Editing a nanobody against a BolA/IbaG family protein

The target is a BolA/IbaG family iron-sulfur metabolism protein from Gammaproteobacteria: MQDTIAKRLREAIAVEHLEVNMDGDRCALLVVSDAFEGLNAVKRQQLVYQHIGEFISSGEIHAVSINALTGAQWRAK

The starting nanobody, numbered sequentially along its chain: QVQLVESGGGLVQAGDSLRLACAASGITDSIQTMGWFRQAPGKEREYIARIIWITGTTYYADSVKGRYTISRDNAKNTAYLQMNSLKPEDTANYYCAASDFIFVEDKIEDLAYWGQGTQVTVSS

Here is the predicted structure of the unmutated complex.
Amino acid sequence: MQDTIAKRLREAIAVEHLEVNMDGDRCALLVVSDAFEGLNAVKRQQLVYQHIGEFISSGEIHAVSINALTGAQWRAK
Amino acid sequence: QVQLVESGGGLVQAGDSLRLACAASGITDSIQTMGWFRQAPGKEREYIARIIWITGTTYYADSVKGRYTISRDNAKNTAYLQMNSLKPEDTANYYCAASDFIFVEDKIEDLAYWGQGTQVTVSS
């Protein structure tokens, strides 16, 4: 499941950095992309969710947490 | 660090409506689900409703379906619970809760943030 999610996101978003962490049936995502530039947190998270929401609705994963950052936000860490 | 503050509780008559608000403050970007629970005297805490923050999708417990509506205002980081056709059985302390996860099922396992509650009393 982890590899499937990562492939879906890399195909849909030009990612600078991507972490897909599975803990049982729960998934935590860190997605870093300049595609998020100019978007507020809700909109950045929506952009990610639209590509992986089917895994939630199908029951393949039960919970997801989305951390979506621009490259600048990531590097400022 | 997210803080949740409920407001809007009070004493009303059966058949009345009330609107509760849950204002989130602090680092609110992590919130992905907000929900409401209630606890009547001598009873266990009961799930009422939740809203998925980024989609606006809503879910309701059967006990309140058709009478309660959960909504959100992203600009104010606030969730609302509109309660219509209130009954004495709805008397409880109402709690707001939030999670940094989106959940598909009614079960909410990782509620990281809880408010202190607001009392709703419905007299006959």
């Amino acid at each position: 499941m982890q590899d499937t999610i990562a492939k879906r996101l890399r195909e849909a978003i030009a990612v600078e950095h991507l972490e897909v962490n599975m803990d049982g049936d729960r998934c935590a995502l860190l997605v870093v992309s300049d595609a998020f530039e100019g978007l507020n947190a809700v909109k950045r998270q929506q952009l990610v969710y639209q590509h992986i929401g089917e895994f939630i609705s199908s029951g393949e994963i039960h919970a997801v947490s989305i951390n979506a950052l621009t490259g600048a936000q990531w590097r400022a860490k | 660090q997210v803080q949740l503050v409920e407001s809007g509780g009070g004493l009303v008559q059966a058949g009345d409506s009330l609107r509760l608000a849950c204002a989130a403050s602090g680092i609110t970007d992590s919130i992905q689900t907000m929900g409401w629970f209630r606890q009547a005297p001598g009873k266990e805490r009961e799930y009422i409703a939740r809203i998925i923050w980024i989609t606006g999708t809503t879910y309701y417990a059967d006990s309140v379906k058709g009478r309660y509506t959960i909504s959100r205002d992203n600009a104010k980081n606030t969730a609302y619970l509109q309660m219509n056709s209130l009954k004495p059985e709805d008397t409880a302390n109402y709690y707001c809760a939030a999670s940094d996860f989106i959940f598909v099922e009614d079960k909410i396992e990782d509620l990281a943030y809880w408010g202190q509650g607001t009392q709703v009393t419905v007299s006959s």

All structures and binding effects described here are computed predictions, and none has been measured.

The first design makes two edits in the nanobody's CDR3 loop, F101→W + V104→N. F101 lies against target strand residues R26, A63, V64 and S65, while V104 touches target I56. Predicted affinity rises, and this becomes the best design so far. W101 keeps the old contacts and extends to target C27 and A28. N104 hydrogen bonds to the backbone of I56 and pairs backbone to backbone with target H62. The broader ring and the added bonds could both contribute.

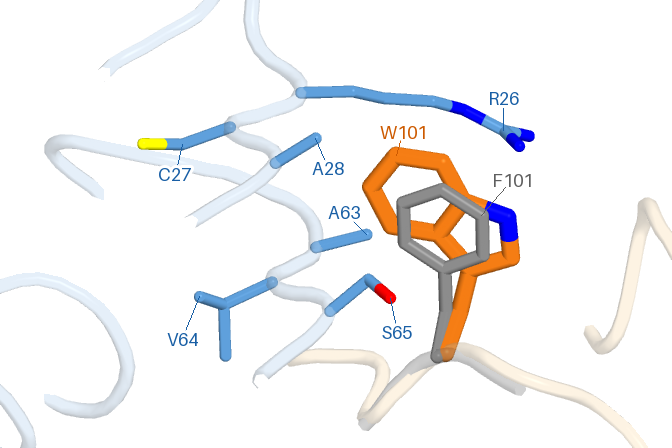
F101→W, with the old side chain in gray, the new one in orange, and target R26, C27, A28, A63, V64 and S65 in blue. Each close-up shows one of several predicted models, with close polar atoms joined by dashes; the description keeps to bonds found in a majority of the models.

Next, W101→F + N104→I + E105→D alters those two positions and their neighbor E105, which rests on target H62. Predicted binding is about the same, so the edits are not kept. F101 gives up target C27 and A28, and I104 loses the hydrogen bond to I56 but retains the backbone pairing with H62. D105 gains a hydrogen bond to H62, which may offset the losses.

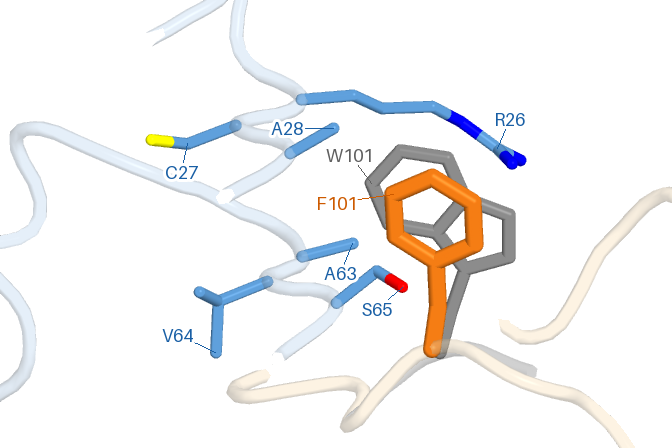
W101→F beside target R26, C27, A28, A63, V64 and S65.

In D100→N + F103→V + E109→K, the backbone of D100 bonds to target S65, F103 covers target A63, and E109 has no regular partner. The combination is predicted to destabilize the complex greatly, and the nanobody can no longer be placed with confidence. Losing an aromatic ring could be responsible, as could making the loop more positive near target R26.

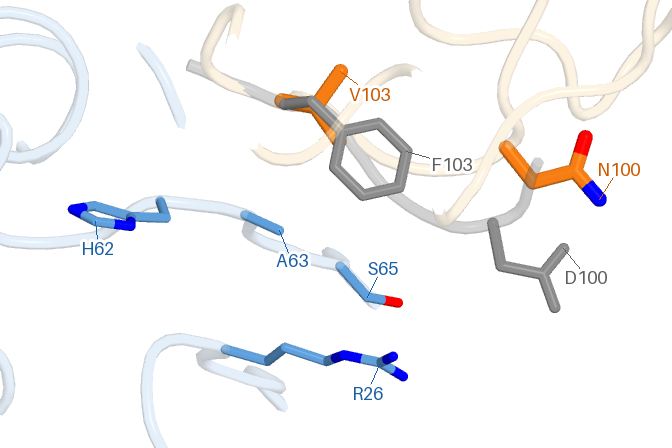
F103→V and D100→N with target R26, H62, A63 and S65.

I54→A + D106→A + D110→W spans two loops. In CDR2, I54 contacts target helix residues Q45, Q46 and Y49, with a backbone hydrogen bond to Q46. D106 has no lasting contact, and D110 forms a salt bridge with target R26. Predicted affinity increases, and all three edits are carried forward. A54 loses Y49 and the hydrogen bond, while neither A106 nor W110 finds a stable partner. In CDR1, however, I31 gains a backbone bond to target Q45 and Q32 settles against it. Perhaps the smaller residue at 54 lets CDR1 sit closer, though no edit is tested alone.

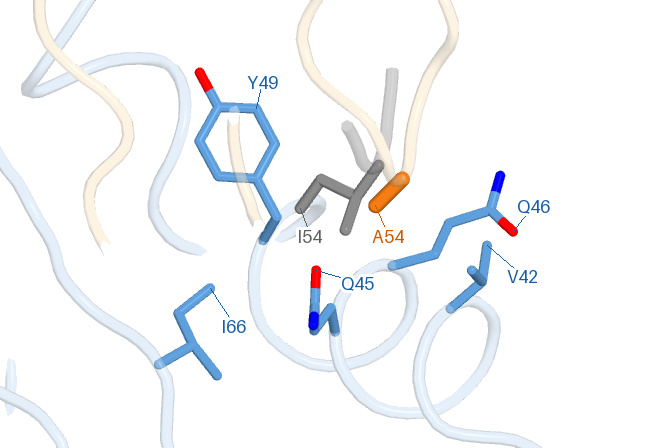
I54→A with target V42, Q45, Q46, Y49 and I66.

D29→E + F103→I lengthens a CDR1 residue that touches target A41 and bonds through its backbone to Q45, and replaces the ring over target A63. Predicted binding is much weaker, with no reliable binding position. This is the second large drop involving a branched aliphatic residue at 103, which casts suspicion there.

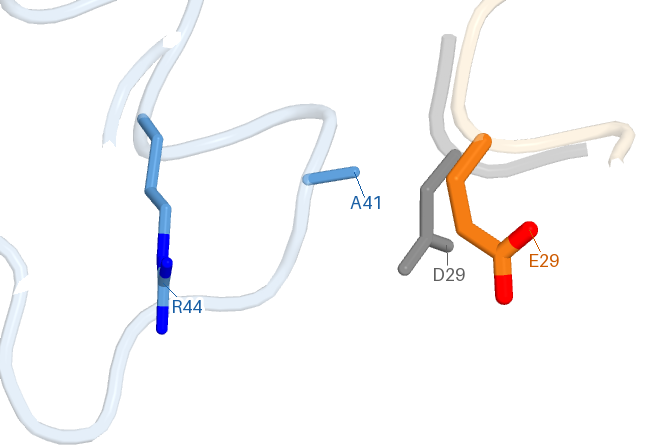
D29→E near target A41 and R44.

The pair D29→F + I102→V revisits position 29 and shortens I102, which nestles against target Y49 and V64 and pairs with the V64 backbone. Predicted affinity falls sharply. F29 retains the bond to target Q45 but loses A41. V102 keeps its backbone pairing and Y49, yet no longer packs against V64. One missing carbon may leave a gap in a hydrophobic contact, although the bulky ring at 29 could also be costly.

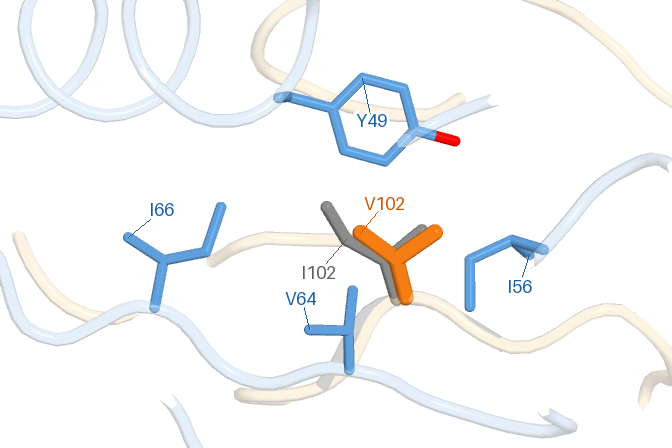
I102→V among target Y49, I56, V64 and I66.

With D29→L + S30→H + I52→L, the edits reach D29 at target A41 and Q45, plus two residues that only graze the target, S30 at Q45 and I52 at Y49. The set is predicted to be harmful. L29 loses the backbone hydrogen bond and merely brushes its partners, while H30 and L52 make only faint contacts. A loosened CDR1 is a plausible cause.

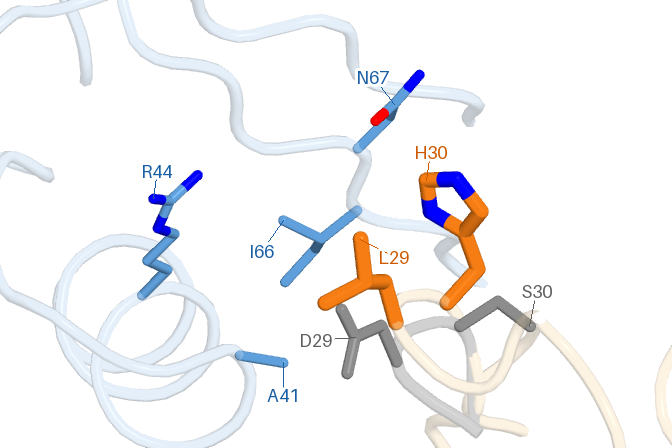
D29→L and S30→H with target A41, R44, I66 and N67.

W101→Y + I102→H changes the broad ring on the target's strands and the isoleucine at target Y49 and V64. Predicted affinity decreases steeply, and the modelled placement becomes uncertain. Since phenylalanine was tolerated at 101, the likelier problem is a polar histidine in the hydrophobic spot at 102.

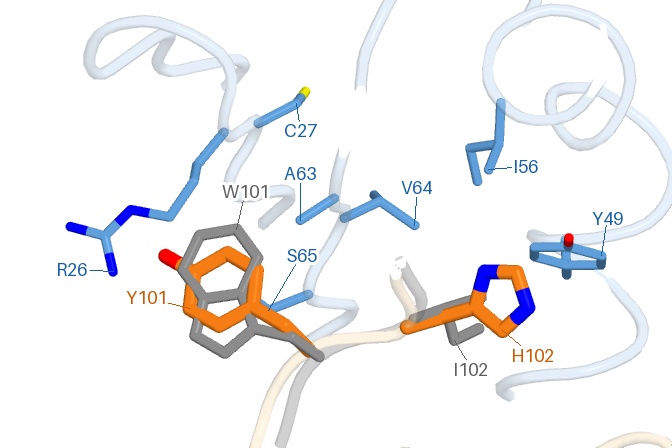
W101→Y and I102→H with target R26, C27, Y49, I56, A63, V64 and S65.

T58→A + E105→D edits a CDR2 residue and a CDR3 residue, neither of which holds a consistent target contact in the best design so far. Predicted binding is stronger, and both edits stay. A58 remains out of contact and D105 only skims target H62, but neighboring N104 gains a hydrogen bond to H62. The shorter acid may help the loop settle there, though an indirect effect of A58 is also possible.

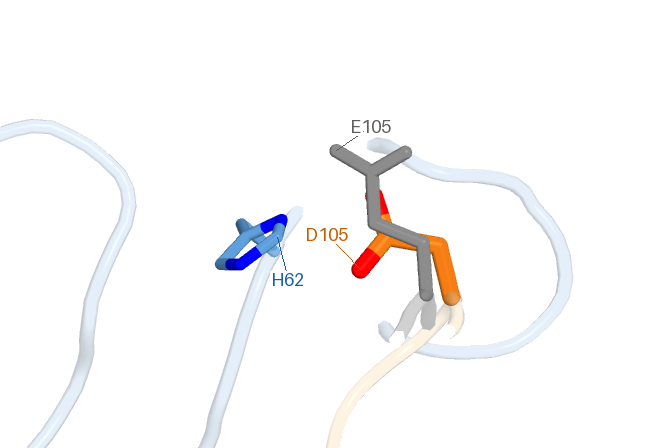
E105→D next to target H62.

Then comes F103→L + K107→T, replacing the ring on target A63 and a lysine that lightly touches target H62. The pair is predicted to be very harmful. L103 still meets A63 and T107 still brushes H62, but N104 loses its new hydrogen bond. The phenylalanine may support the loop's shape in a way that leucine cannot.

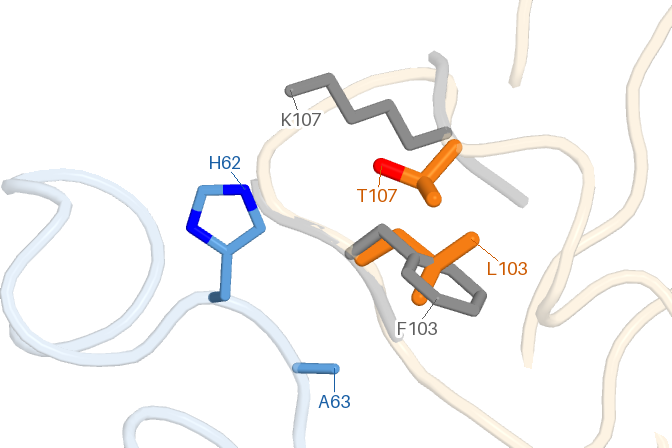
F103→L and K107→T beside target H62 and A63.

W101→F + I102→Y + N104→V alters the residues that meet the target's strands, Y49 and V64, and I56 and H62, respectively. Predicted affinity drops a long way, and no dependable arrangement of the complex emerges. F101 and V104 both belonged to the starting nanobody, which had a defined interface, so Y102 is the main suspect. Its ring may be too large for the space.

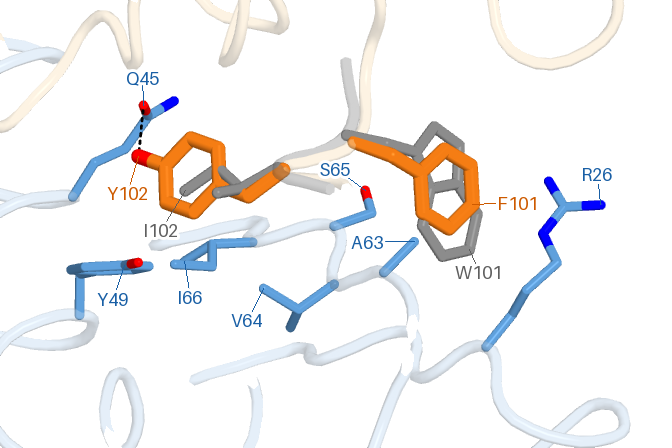
W101→F and I102→Y with target R26, Q45, Y49, A63, V64, S65 and I66.

D100→H + D105→G removes two acids, one bonded through its backbone to target S65 and the other just reaching target H62. Predicted binding is far weaker, and where the nanobody sits is unclear. Histidine might disturb the backbone at 100, or glycine might make the loop too flexible, but there are no trustworthy contacts to decide between them.

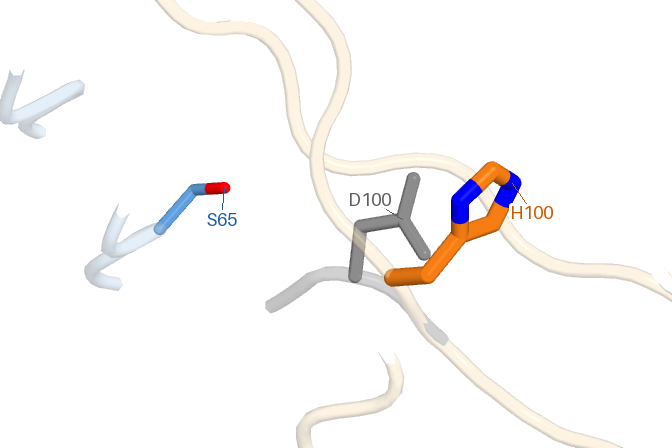
D100→H near target S65, with the variant laid onto the earlier design's pose.

In W53→Q + I102→L + D105→T, the old W53 and D105 make marginal contacts with target V42 and H62, while I102 sits against Y49 and V64. These edits are predicted to destabilize the complex severely. Q53 grazes target V42, Q45 and Q46, and T105 loses H62. L102 keeps the isoleucine's contacts and even adds target I56, so the contacts offer little explanation for so large a loss.

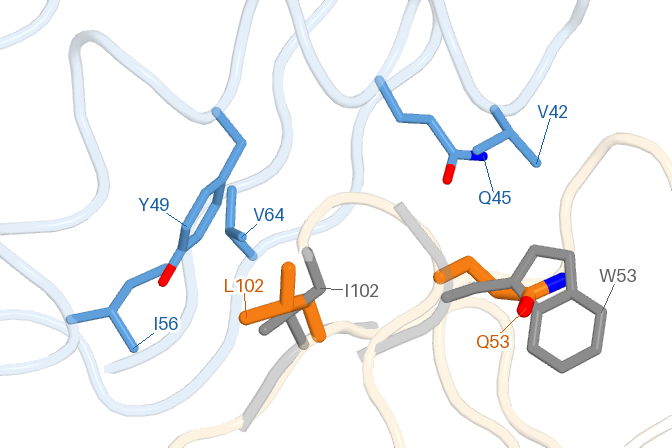
I102→L and W53→Q with target V42, Q45, Y49, I56 and V64.

I52→L + I102→L swaps two isoleucines for their isomer, the first just touching target Y49 and the second lodged against Y49 and V64. Again predicted affinity falls heavily. L102 reaches target I56 as before, but L52 drifts out of contact and A54 loses target Q46. Two large drops now share L102, suggesting that shape matters as well as hydrophobicity. Isoleucine branches next to the backbone and favors an extended strand, which may suit the pairing with V64.

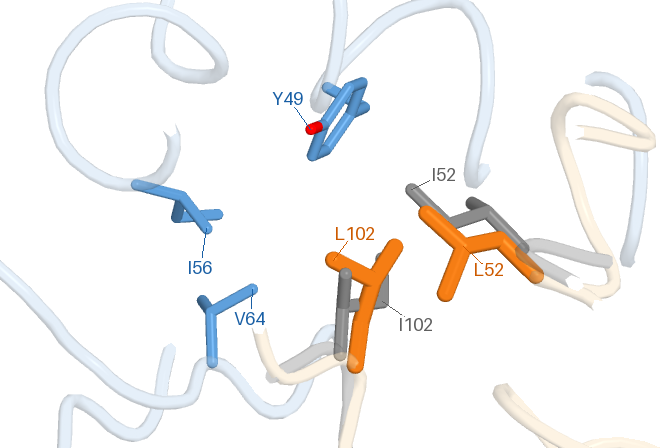
I102→L and I52→L with target Y49, I56 and V64.

F103→R + D105→S puts a positive charge in place of the ring on target A63 and removes the acid beside target H62. Predicted affinity decreases greatly. R103 still lies on A63, while S105 has no steady partner. Arginine is probably a poor match for a small nonpolar residue with target R26 nearby. Four different replacements of F103 have now accompanied large predicted losses.

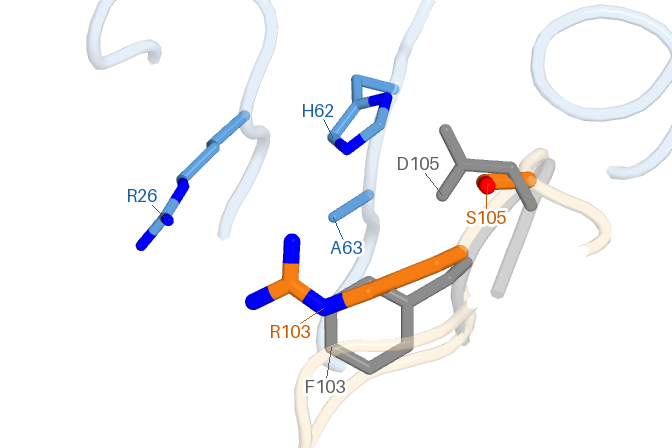
F103→R and D105→S near target R26, H62 and A63.

D29→E + A54→N + D105→Y touches all three CDR loops. D29 meets target A41 and Q45, A54 rests on Q45 and Q46, and D105 hardly reaches H62. The combination is predicted to stabilize the complex and becomes the best design so far. E29 preserves the aspartate's contacts. N54 recovers target Y49 and the backbone bond to Q46, and Y105 lies properly against H62. An amide should suit the glutamine-rich helix face, and tyrosine offers histidine a broad surface. The presence of E29 here also points to F103→I as the trouble in their earlier pairing.

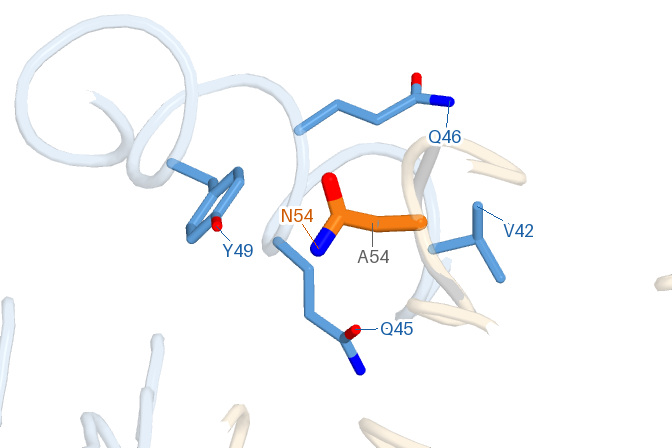
A54→N with target V42, Q45, Q46 and Y49.

Q32→Y + W53→E + N54→L replaces N54 on the target helix, W53 at the fringe of target V42, and Q32, which touches target Q45, S65 and I66 and bonds to the I66 backbone. Predicted binding weakens drastically, leaving no credible placement. Tyrosine probably cannot reproduce the glutamine's bond in that space. L54 seems a less likely cause, since isoleucine once fitted there, while E53 may add to the loss.

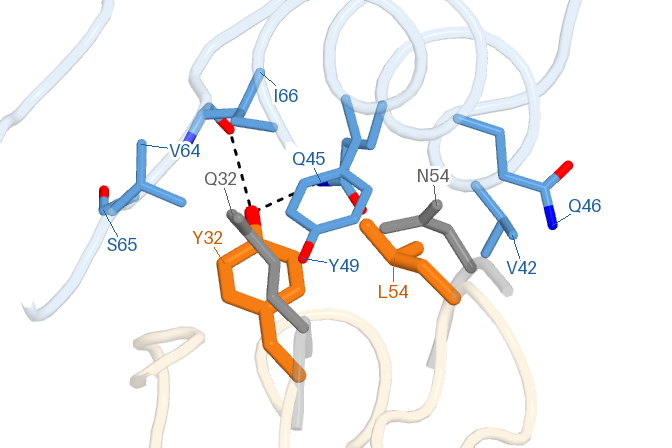
N54→L and Q32→Y with target V42, Q45, Q46, Y49, V64, S65 and I66.

E29→D + N54→A + E109→N reverses two recent edits, at target A41 and Q45 and at Q45, Q46 and Y49, and neutralizes a residue with no regular target contact. Predicted affinity falls, so the edits are dropped. D29 makes the same contacts as E29 and N109 makes no lasting ones, but A54 loses Y49 and the bond to Q46. That supports a role for N54 without isolating it.

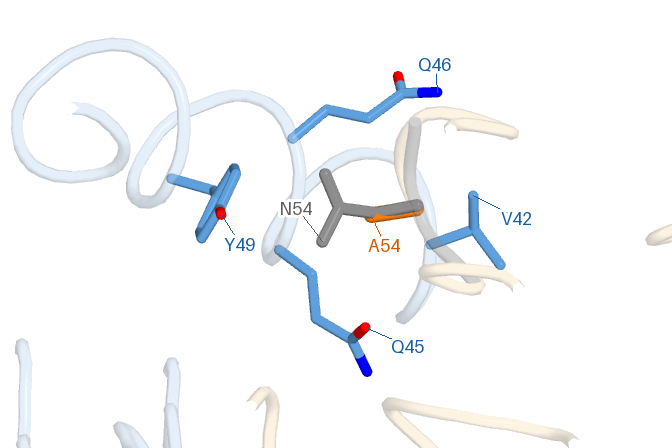
N54→A with target V42, Q45, Q46 and Y49.

The best design overall carries D29→E + I54→N + T58→A + F101→W + V104→N + E105→Y + D106→A + D110→W. Its interface is modelled with confidence, and its predicted binding is far stronger than that of the starting nanobody.

Its sequence is: QVQLVESGGGLVQAGDSLRLACAASGITESIQTMGWFRQAPGKEREYIARIIWNTGTAYYADSVKGRYTISRDNAKNTAYLQMNSLKPEDTANYYCAASDWIFNYAKIEWLAYWGQGTQVTVSS

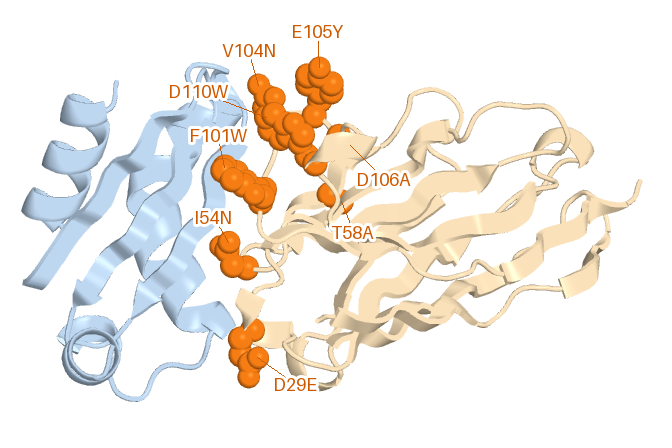
The whole final complex, with the target in pale blue, the nanobody in pale orange, and side chains that differ from the start as orange spheres.

For this target, the predictions favor a CDR3 that runs along H62 to S65, held by backbone hydrogen bonds from nanobody positions 100, 102 and 104. They favor a large aromatic at 101, with tryptophan covering the most, isoleucine at 102 against target Y49 and V64, and phenylalanine at 103 over target A63. Aspartate at 100 is best retained. Around target H62, asparagine at 104 and tyrosine at 105 suit the model, though both positions allow alternatives. The salt bridge to target R26 appears dispensable, and in the final complex W110 lies against R26 and A63 instead.

On the target helix, the predictions favor an acid at nanobody position 29 beside A41, backbone bonds from 29 and 31 to Q45, and glutamine at 32 bridging Q45 and I66. Asparagine at 54 meets target Q45, Q46 and Y49, supported by T55 on Y49 and framework N74 on V42.

The predictions argue against hydrophobic residues at 29 and, above all, against replacing I102 or F103, even with close relatives. Those replacements always came with other edits, but every design containing one showed a large loss in predicted binding.